The starting design was a 116-residue nanobody, modelled against a largely helical face of a STAS/SEC14 domain-containing protein from Desulfovibrionaceae.

Target: MAVKVSITPNADHLLVKVAGEVRTVEDVVSYTTVFRPEAVRLGLRRVLLDYVDARFSLDYYDLREVAEIGVRKDFPQLGLRIAVVCRTEDLDRHRLFETIAANRSIVYRVFTAPDKALAWLLAS

Starting nanobody: EVQLVESGGGLVQAGGSLRLFCAASGFTLSNYLSAWLRQAPGKRREWVALIFPDGSTFYADSVKDRFTISRDNAKNTVSLQMNSLKPEDTAIYFCARLDDNFEFLWGQGTQVTVSS

This is the structural model for those sequences.
Amino acid sequence: MAVKVSITPNADHLLVKVAGEVRTVEDVVSYTTVFRPEAVRLGLRRVLLDYVDARFSLDYYDLREVAEIGVRKDFPQLGLRIAVVCRTEDLDRHRLFETIAANRSIVYRVFTAPDKALAWLLAS
Amino acid sequence: EVQLVESGGGLVQAGGSLRLFCAASGFTLSNYLSAWLRQAPGKRREWVALIFPDGSTFYADSVKDRFTISRDNAKNTVSLQMNSLKPEDTAIYFCARLDDNFEFLWGQGTQVTVSS
């Protein structure tokens, strides 16, 4: 039930796997607070967020707040490029966030196919 | 009866403009998130623009600074002004209402075709 995060550094990106129930903005903050400093410490600007084992119940106001927090945490200025892999049933929720994030200069793209997510992530 | 009806689609030359309209009946549009999505042949439906109940707006990168979503509360309509149109904007455009349980109400869609 509780949100769990695991982080695996690779040569060219950081793999971040999120599992459990993501119910609140604070749940999102809890795992972004873990992986963001690690990406900076390792000099890795590419992050693959694996949400396949996560369950989301955030509403669209929660998603807007998450994007605002990302701006306050300097996600755009850090130059992070984020690819997300999610289950098909969660796609509309994650794609809504993708649209909100685009208006805040957060580089964030959502996929259901892991190979396509990695290809997009590494193409810059 | 709760429904959304789109209008304003058509054929336009690249660089041109078009305005889409979506009329809502049976509910108050400003109580929901309203959006335009589009689907090109053989592609997944994508979010284009959205407007929150409080009037704040968000746009996909591909249309930012070219498209404008707006809502007329008195007429219970949402519209999409599309400027500087490109062939890659060719798609069926859908008006949608979304509640906070991610339950959609869709219009029938209106075709926009941008010729080079």
């Amino acid at each position: 039930m509780a949100v769990k995060v695991s982080i695996t550094p690779n040569a060219d990106h950081l793999l971040v796997k999120v599992a459990g129930e993501v119910r609140t903005v604070e749940d999102v903050v809890s795992y972004t607070t873990v992986f963001r400093p690690e990406a900076v410490r390792l000099g890795l600007r590419r992050v693959l967020l694996d949400y396949v084992d996560a369950r989301f119940s955030l509403d669209y106001y929660d998603l807007r707040e998450v994007a605002e927090i990302g701006v306050r945490k300097d996600f755009p200025q850090l130059g992070l490029r984020i690819a997300v892999v999610c289950r098909t049933e969660d796609l509309d929720r994650h794609r809504l966030f993708e649209t909100i994030a685009a208006n805040r200069s957060i580089v964030y793209r959502v996929f259901t196919a892991p190979d396509k997510a990695l290809a997009w992530l590494l193409a810059s | 009866e709760v429904q959304l009806v789109e209008s304003g689609g058509g054929l336009v030359q690249a660089g041109g403009s078009l305005r889409l309209f979506c009329a809502a009946s049976g509910f108050t549009l400003s109580n929901y998130l309203s959006a335009w999505l589009r689907q090109a042949p053989g592609k997944r439906r994508e979010w284009v623009a959205l407007i929150f109940p409080d009037g704040s707006t968000f746009y996909a990168d591909s249309v930012k600074d070219r498209f404008t979503i707006s809502r007329d509360n008195a007429k219970n309509t949402v519209s999409l002004q599309m400027n500087s149109l490109k062939p890659e904007d060719t798609a069926i455009y859908f008006c949608a209402r979304l509640d906070d349980n991610f339950e959609f109400l869709w219009g029938q869609g209106t075709q926009v075709t941008v010729s080079s």

All structures and binding effects here came from prediction, not laboratory measurement. Numbering is sequential along each chain, with no antibody scheme.

In CDR2, Phe52 and Phe58 lay against target Arg64 and Ile100, while Asp54 and Ser56 made polar contacts with that arginine. Leu33 of CDR1 rested on target Tyr60, and the nanobody's Trp47, Leu50 and Phe102 gathered around target Leu96. This design was the first lead.

## Round 1: F102Q

The F102Q mutant was predicted to bind far less avidly than the current lead. Phe102 in CDR3 had nestled among target Asp59, Leu63, Arg93 and Leu96. Glutamine gave no reliable pose, probably because a polar amide covers two leucines poorly.

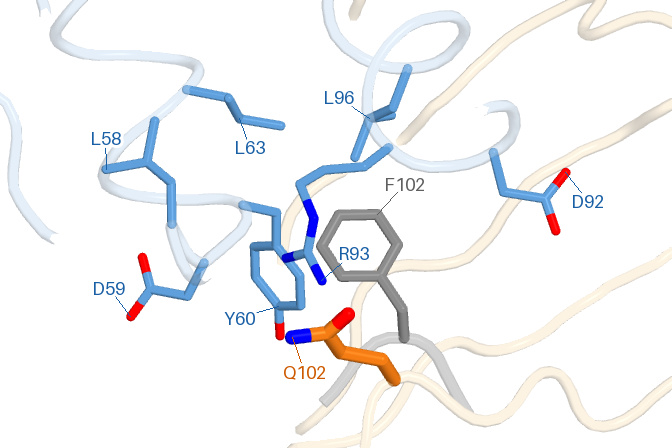
F102Q overlaid on the earlier pose near target Leu63 and Leu96, with the old side chain gray, the new one orange and target residues blue. In every panel, a dashed line is a polar contact in that particular model; the description keeps to bonds found in a majority of the models.

## Round 2: F52W

For the F52W variant, computed binding strength shrank sharply. Phe52 had fitted between target Tyr60, Tyr61, Arg64 and Ile100. Tryptophan kept the aromatic character, yet the docking became uncertain, suggesting that its larger ring did not fit.

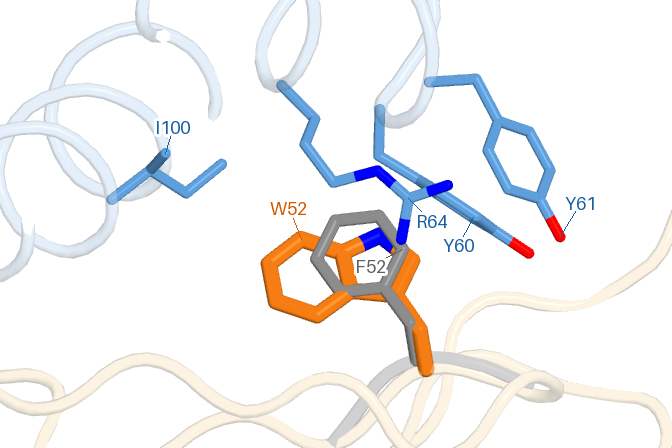
F52W on the earlier pose, among target Tyr60, Tyr61, Arg64 and Ile100.

## Round 3: Y32F, L33G, L98M

Applied together, Y32F, L33G and L98M strongly disfavored predicted binding. Leu33 had leaned on target Tyr60, which the nanobody's Tyr32 and Leu98 only grazed. No dependable complex emerged. Removing the Leu33 side chain was a plausible cause, but the edits were not separated.

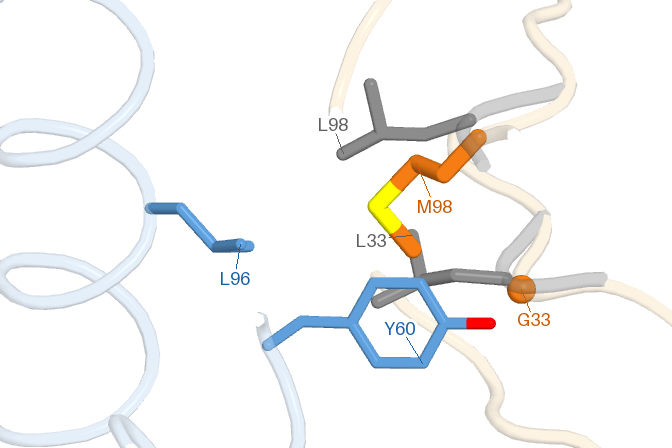
L98M and L33G on the earlier pose, beside target Tyr60 and Leu96.

## Round 4: F102D

The F102D mutant was expected to bind much less avidly than the current lead, and could not be placed reliably. Replacing the ring with a carboxylate would put charge against target Leu63 and Leu96, and might repel target Asp59.

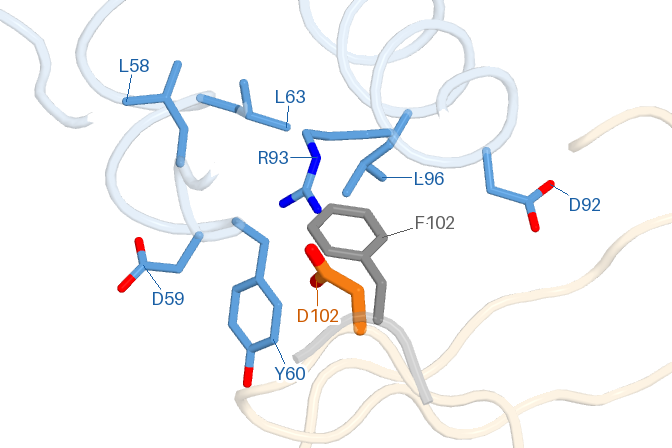
F102D on the earlier pose, near target Asp59, Leu63 and Leu96.

## Round 5: L50M, Y59S, F102P

With L50M, Y59S and F102P, modelled binding strength fell steeply. Leu50 had contacted target Leu96 and Thr99, and the Tyr59 backbone had hydrogen-bonded to target Asn103. The new pose was unreliable. Losing the Phe102 ring again seemed the likeliest reason, though all three edits could have contributed.

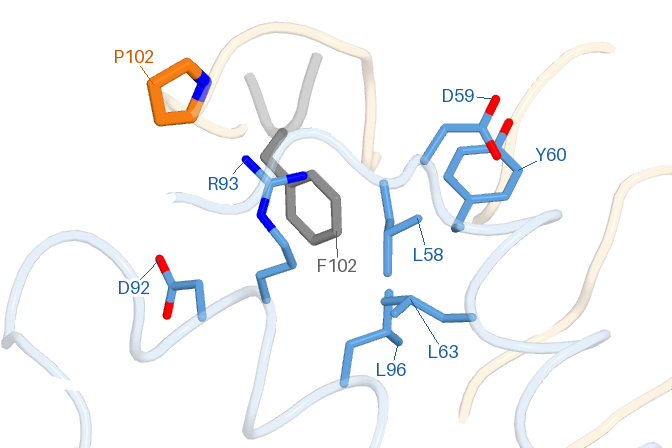
F102P on the earlier pose, near target Leu63, Arg93 and Leu96.

## Round 6: Y32N, Y59T, D99N

Applied to the current lead, Y32N, Y59T and D99N favored predicted binding, and all were carried forward. Locally, little changed: both asparagines still only brushed target Tyr60, and Thr59 kept the backbone bond to target Asn103. Elsewhere, framework Arg45 gained a salt bridge to target Asp92, and framework Trp47 a hydrogen bond to that residue's backbone. The nanobody may have settled differently, but no single edit could be credited.

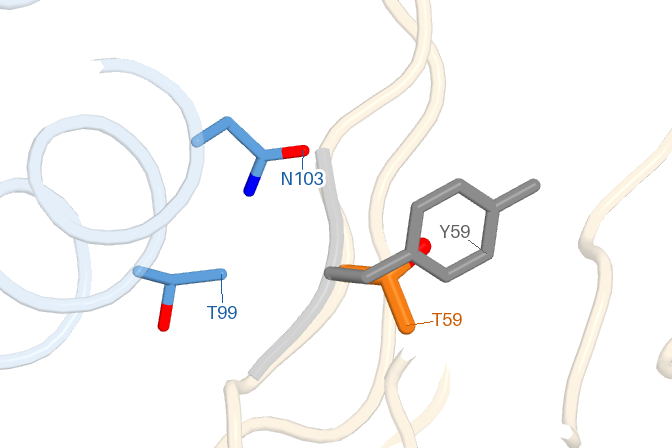
Y59T beside target Thr99 and Asn103.

## Round 7: F58A, D100L, F102Y

The mutant carrying F58A, D100L and F102Y was predicted to bind less avidly than the current lead. Ala58 touched target Thr99 and Asn103 but lost the ring's contacts with Arg64, Ile100 and Arg104. Leu100 traded a hydrogen bond to target Tyr60 for packing along Asp59, Tyr60 and Tyr61. Tyr102 bonded to the backbone of target Arg93 but left Leu63. Elsewhere, the nanobody's Leu33 reached target Leu96 and its Phe104 left target Asp92. The lost packing presumably outweighed the gains.

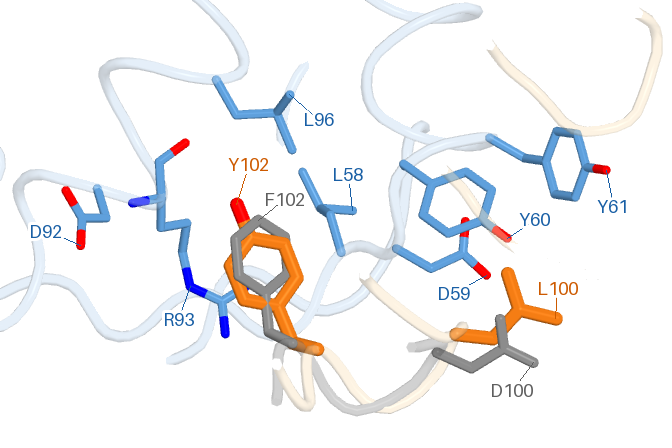
F102Y and D100L with target Asp59, Tyr60, Tyr61, Arg93 and Leu96.

## Round 8: N99G

For the N99G variant, predicted binding strength dropped drastically, leaving no trustworthy pose. Asn99 had only skimmed target Tyr60, so contacts did not explain this. Glycine may have made CDR3 too flexible.

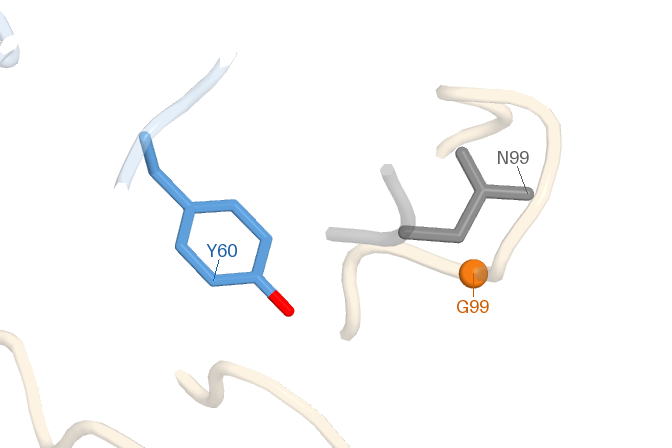
N99G on the earlier pose, near target Tyr60.

## Round 9: L33V, L50V, L98A

Together, L33V, L50V and L98A heavily disfavored modelled binding. Leu33 and Leu98 had both pressed on target Tyr60, and Leu50 on target Leu96 and Thr99. Shortening all three left the docking uncertain, probably by removing too much hydrophobic contact.

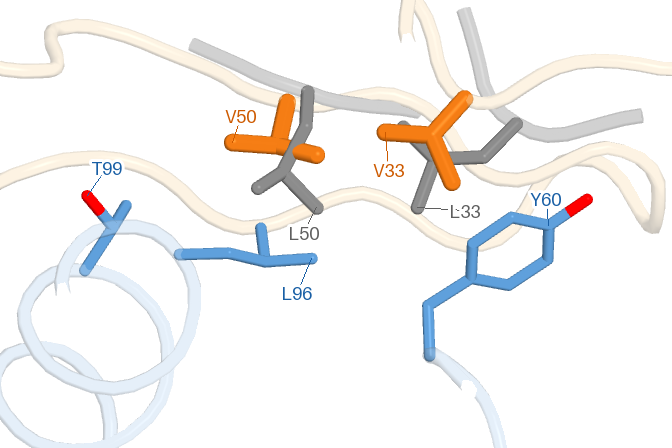
L50V and L33V with target Tyr60, Leu96 and Thr99.

## Round 10: L50P

The L50P mutant was expected to bind more avidly than the current lead, and replaced it. Proline, at the start of CDR2, kept the contact with target Leu96 and gave up Thr99. That hardly explained a gain, though its constrained backbone may have helped position the loop.

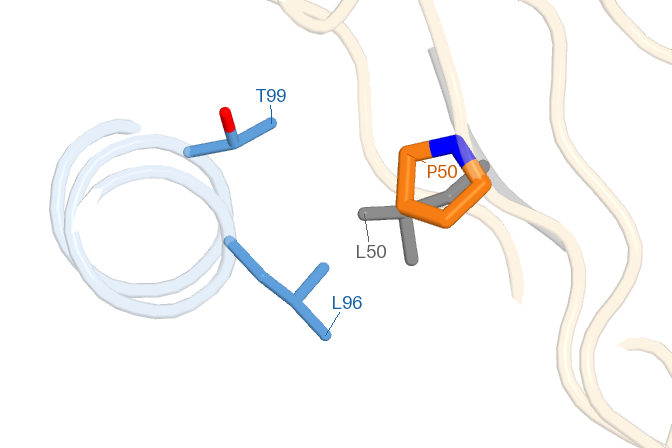
L50P beside target Leu96 and Thr99.

## Round 11: T59L

For the T59L variant, computed binding strength stayed about the same, and the lead kept threonine. The hydrogen bond to target Asn103 survived. It came from the nanobody's backbone, which probably made the side chain unimportant.

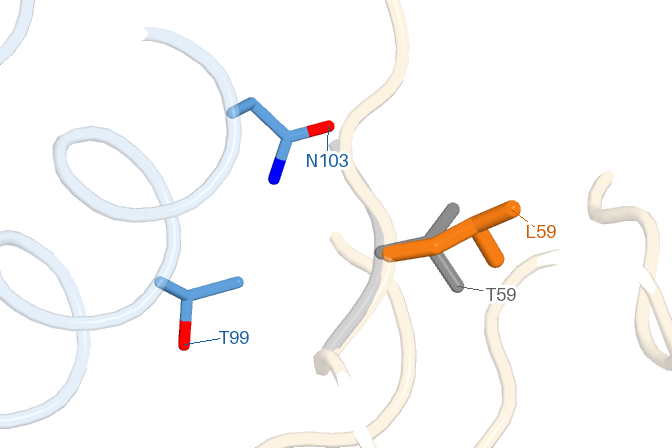
T59L beside target Thr99 and Asn103.

## Round 12: F52N

Applied to the current lead, F52N strongly disfavored predicted binding and gave no credible pose. A small polar amide presumably could not replace the ring's broad contact with target Tyr60, Tyr61, Arg64 and Ile100.

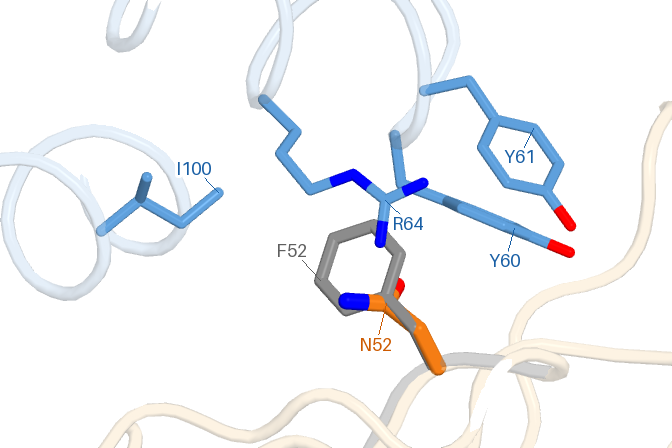
F52N on the earlier pose, among target Tyr60, Tyr61, Arg64 and Ile100.

## Round 13: S56G

The S56G mutant was predicted to bind about as well as the current lead, and was not kept. Glycine lost serine's hydrogen bond to target Arg64. That bond apparently added little, perhaps because the nanobody's Asp54 already paired with the arginine.

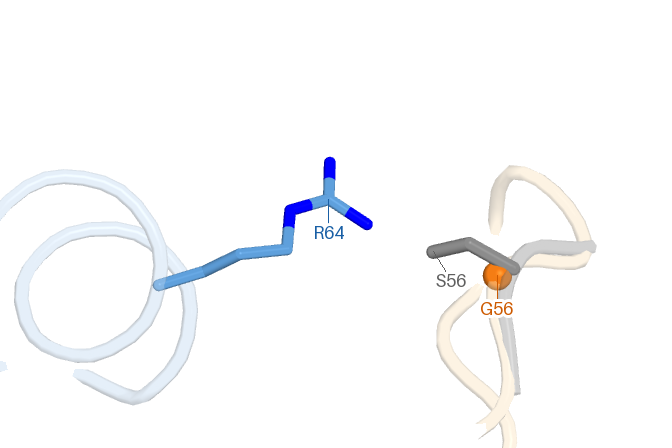
S56G beside target Arg64.

## Round 14: F52I

For the F52I variant, modelled binding strength shrank greatly, and the pose became uncertain. Isoleucine is hydrophobic but branched. Taken with tryptophan and asparagine, it suggested that the site between target Tyr60, Tyr61, Arg64 and Ile100 needed a flat ring of phenylalanine's size.

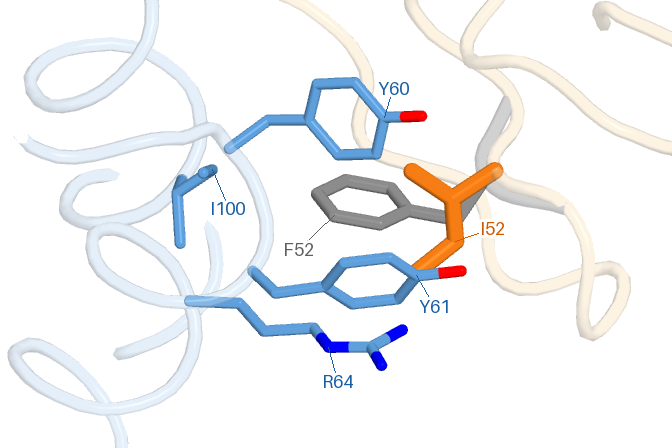
F52I on the earlier pose, among target Tyr60, Tyr61, Arg64 and Ile100.

## Round 15: L33V

Applied alone, L33V disfavored predicted binding. Valine still touched target Tyr60, but the backbone hydrogen bond to it disappeared, as did packing from the nanobody's Pro53. Its Asn32 and Phe102 made new contacts with that tyrosine, apparently without compensating.

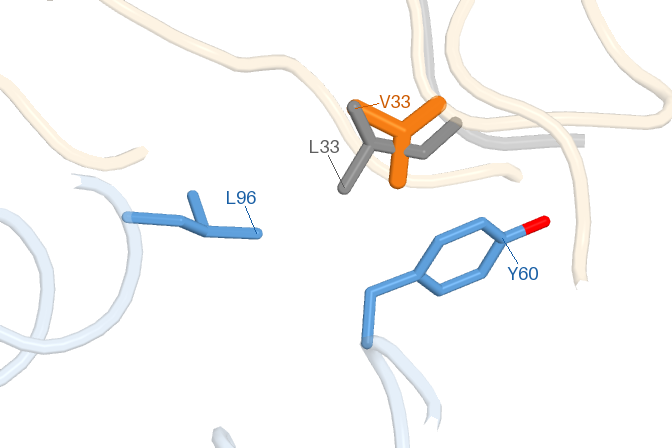
L33V with target Tyr60 and Leu96.

## Round 16: L33W

The L33W mutant was expected to bind far less avidly than the current lead. Where leucine had sat against target Tyr60, the bulky indole probably crowded the interface, and no reliable complex was obtained.

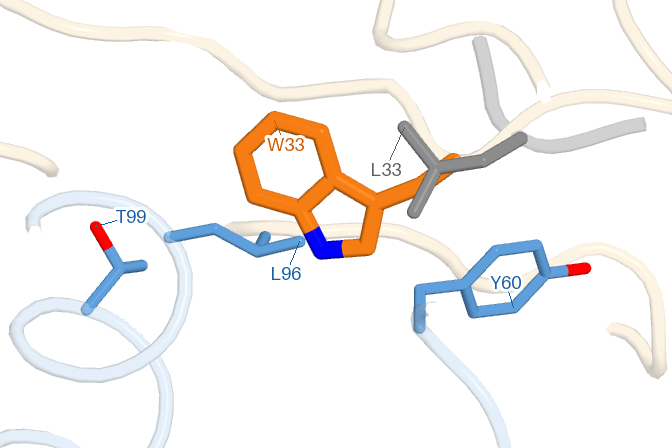
L33W with target Tyr60, Leu96 and Thr99.

## Round 17: L98Y

For the L98Y variant, computed binding strength fell sharply, with no dependable pose. Leu98 in CDR3 had lain against target Tyr60, where a longer, rigid ring may have lacked room.

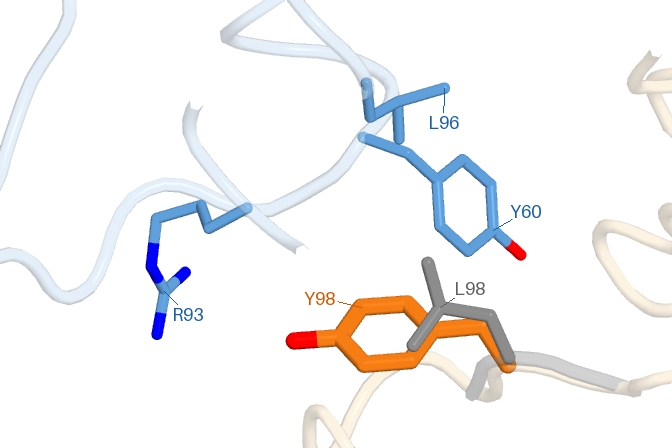
L98Y on the earlier pose, near target Tyr60, Arg93 and Leu96.

## Round 18: D100L

Applied to the current lead, D100L favored predicted binding and was kept. Asp100 had hydrogen-bonded to target Tyr60, whereas leucine spread across target Asp59, Tyr60 and Tyr61. Broader packing and the removal of a negative charge near Asp59 probably both helped. This suggested that the loss in round 7 came from F58A, F102Y or their combination.

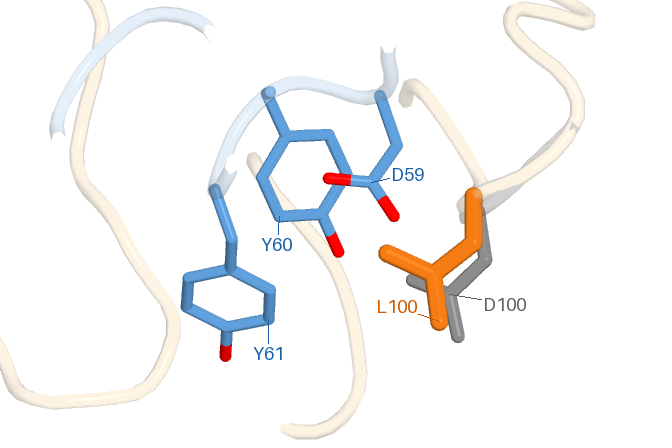
D100L against target Asp59, Tyr60 and Tyr61.

## What the target wants

The best design carried Y32N, L50P, Y59T, D99N and D100L. It had a confidently modelled interface and was predicted to bind far better than the start.

Final nanobody: EVQLVESGGGLVQAGGSLRLFCAASGFTLSNNLSAWLRQAPGKRREWVAPIFPDGSTFTADSVKDRFTISRDNAKNTVSLQMNSLKPEDTAIYFCARLNLNFEFLWGQGTQVTVSS

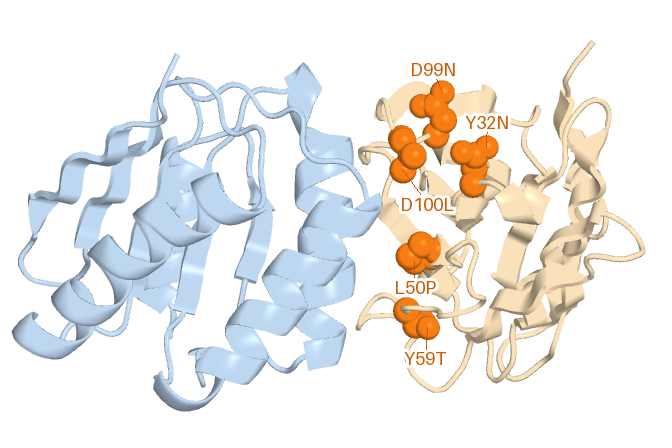
The final complex, with the target pale blue, the nanobody pale orange and side chains that differ from the start as orange spheres.

The predictions favored closely fitted hydrophobic side chains: phenylalanine at nanobody position 52 against target Tyr60, Tyr61, Arg64 and Ile100, another at 102 over target Leu63 and Leu96, and leucines at 33, 98 and 100 around target Tyr60. Proline was preferred to leucine at 50. The nanobody's Trp47, Asp54 and Phe58 also held contacts, but were never edited alone, while positions 56 and 59 tolerated the single edits tried.

The predictions argued against polar replacements for Phe52 or Phe102, extra bulk at 33, 52 or 98, beta-branched residues at 33 or 52, and glycine at 99.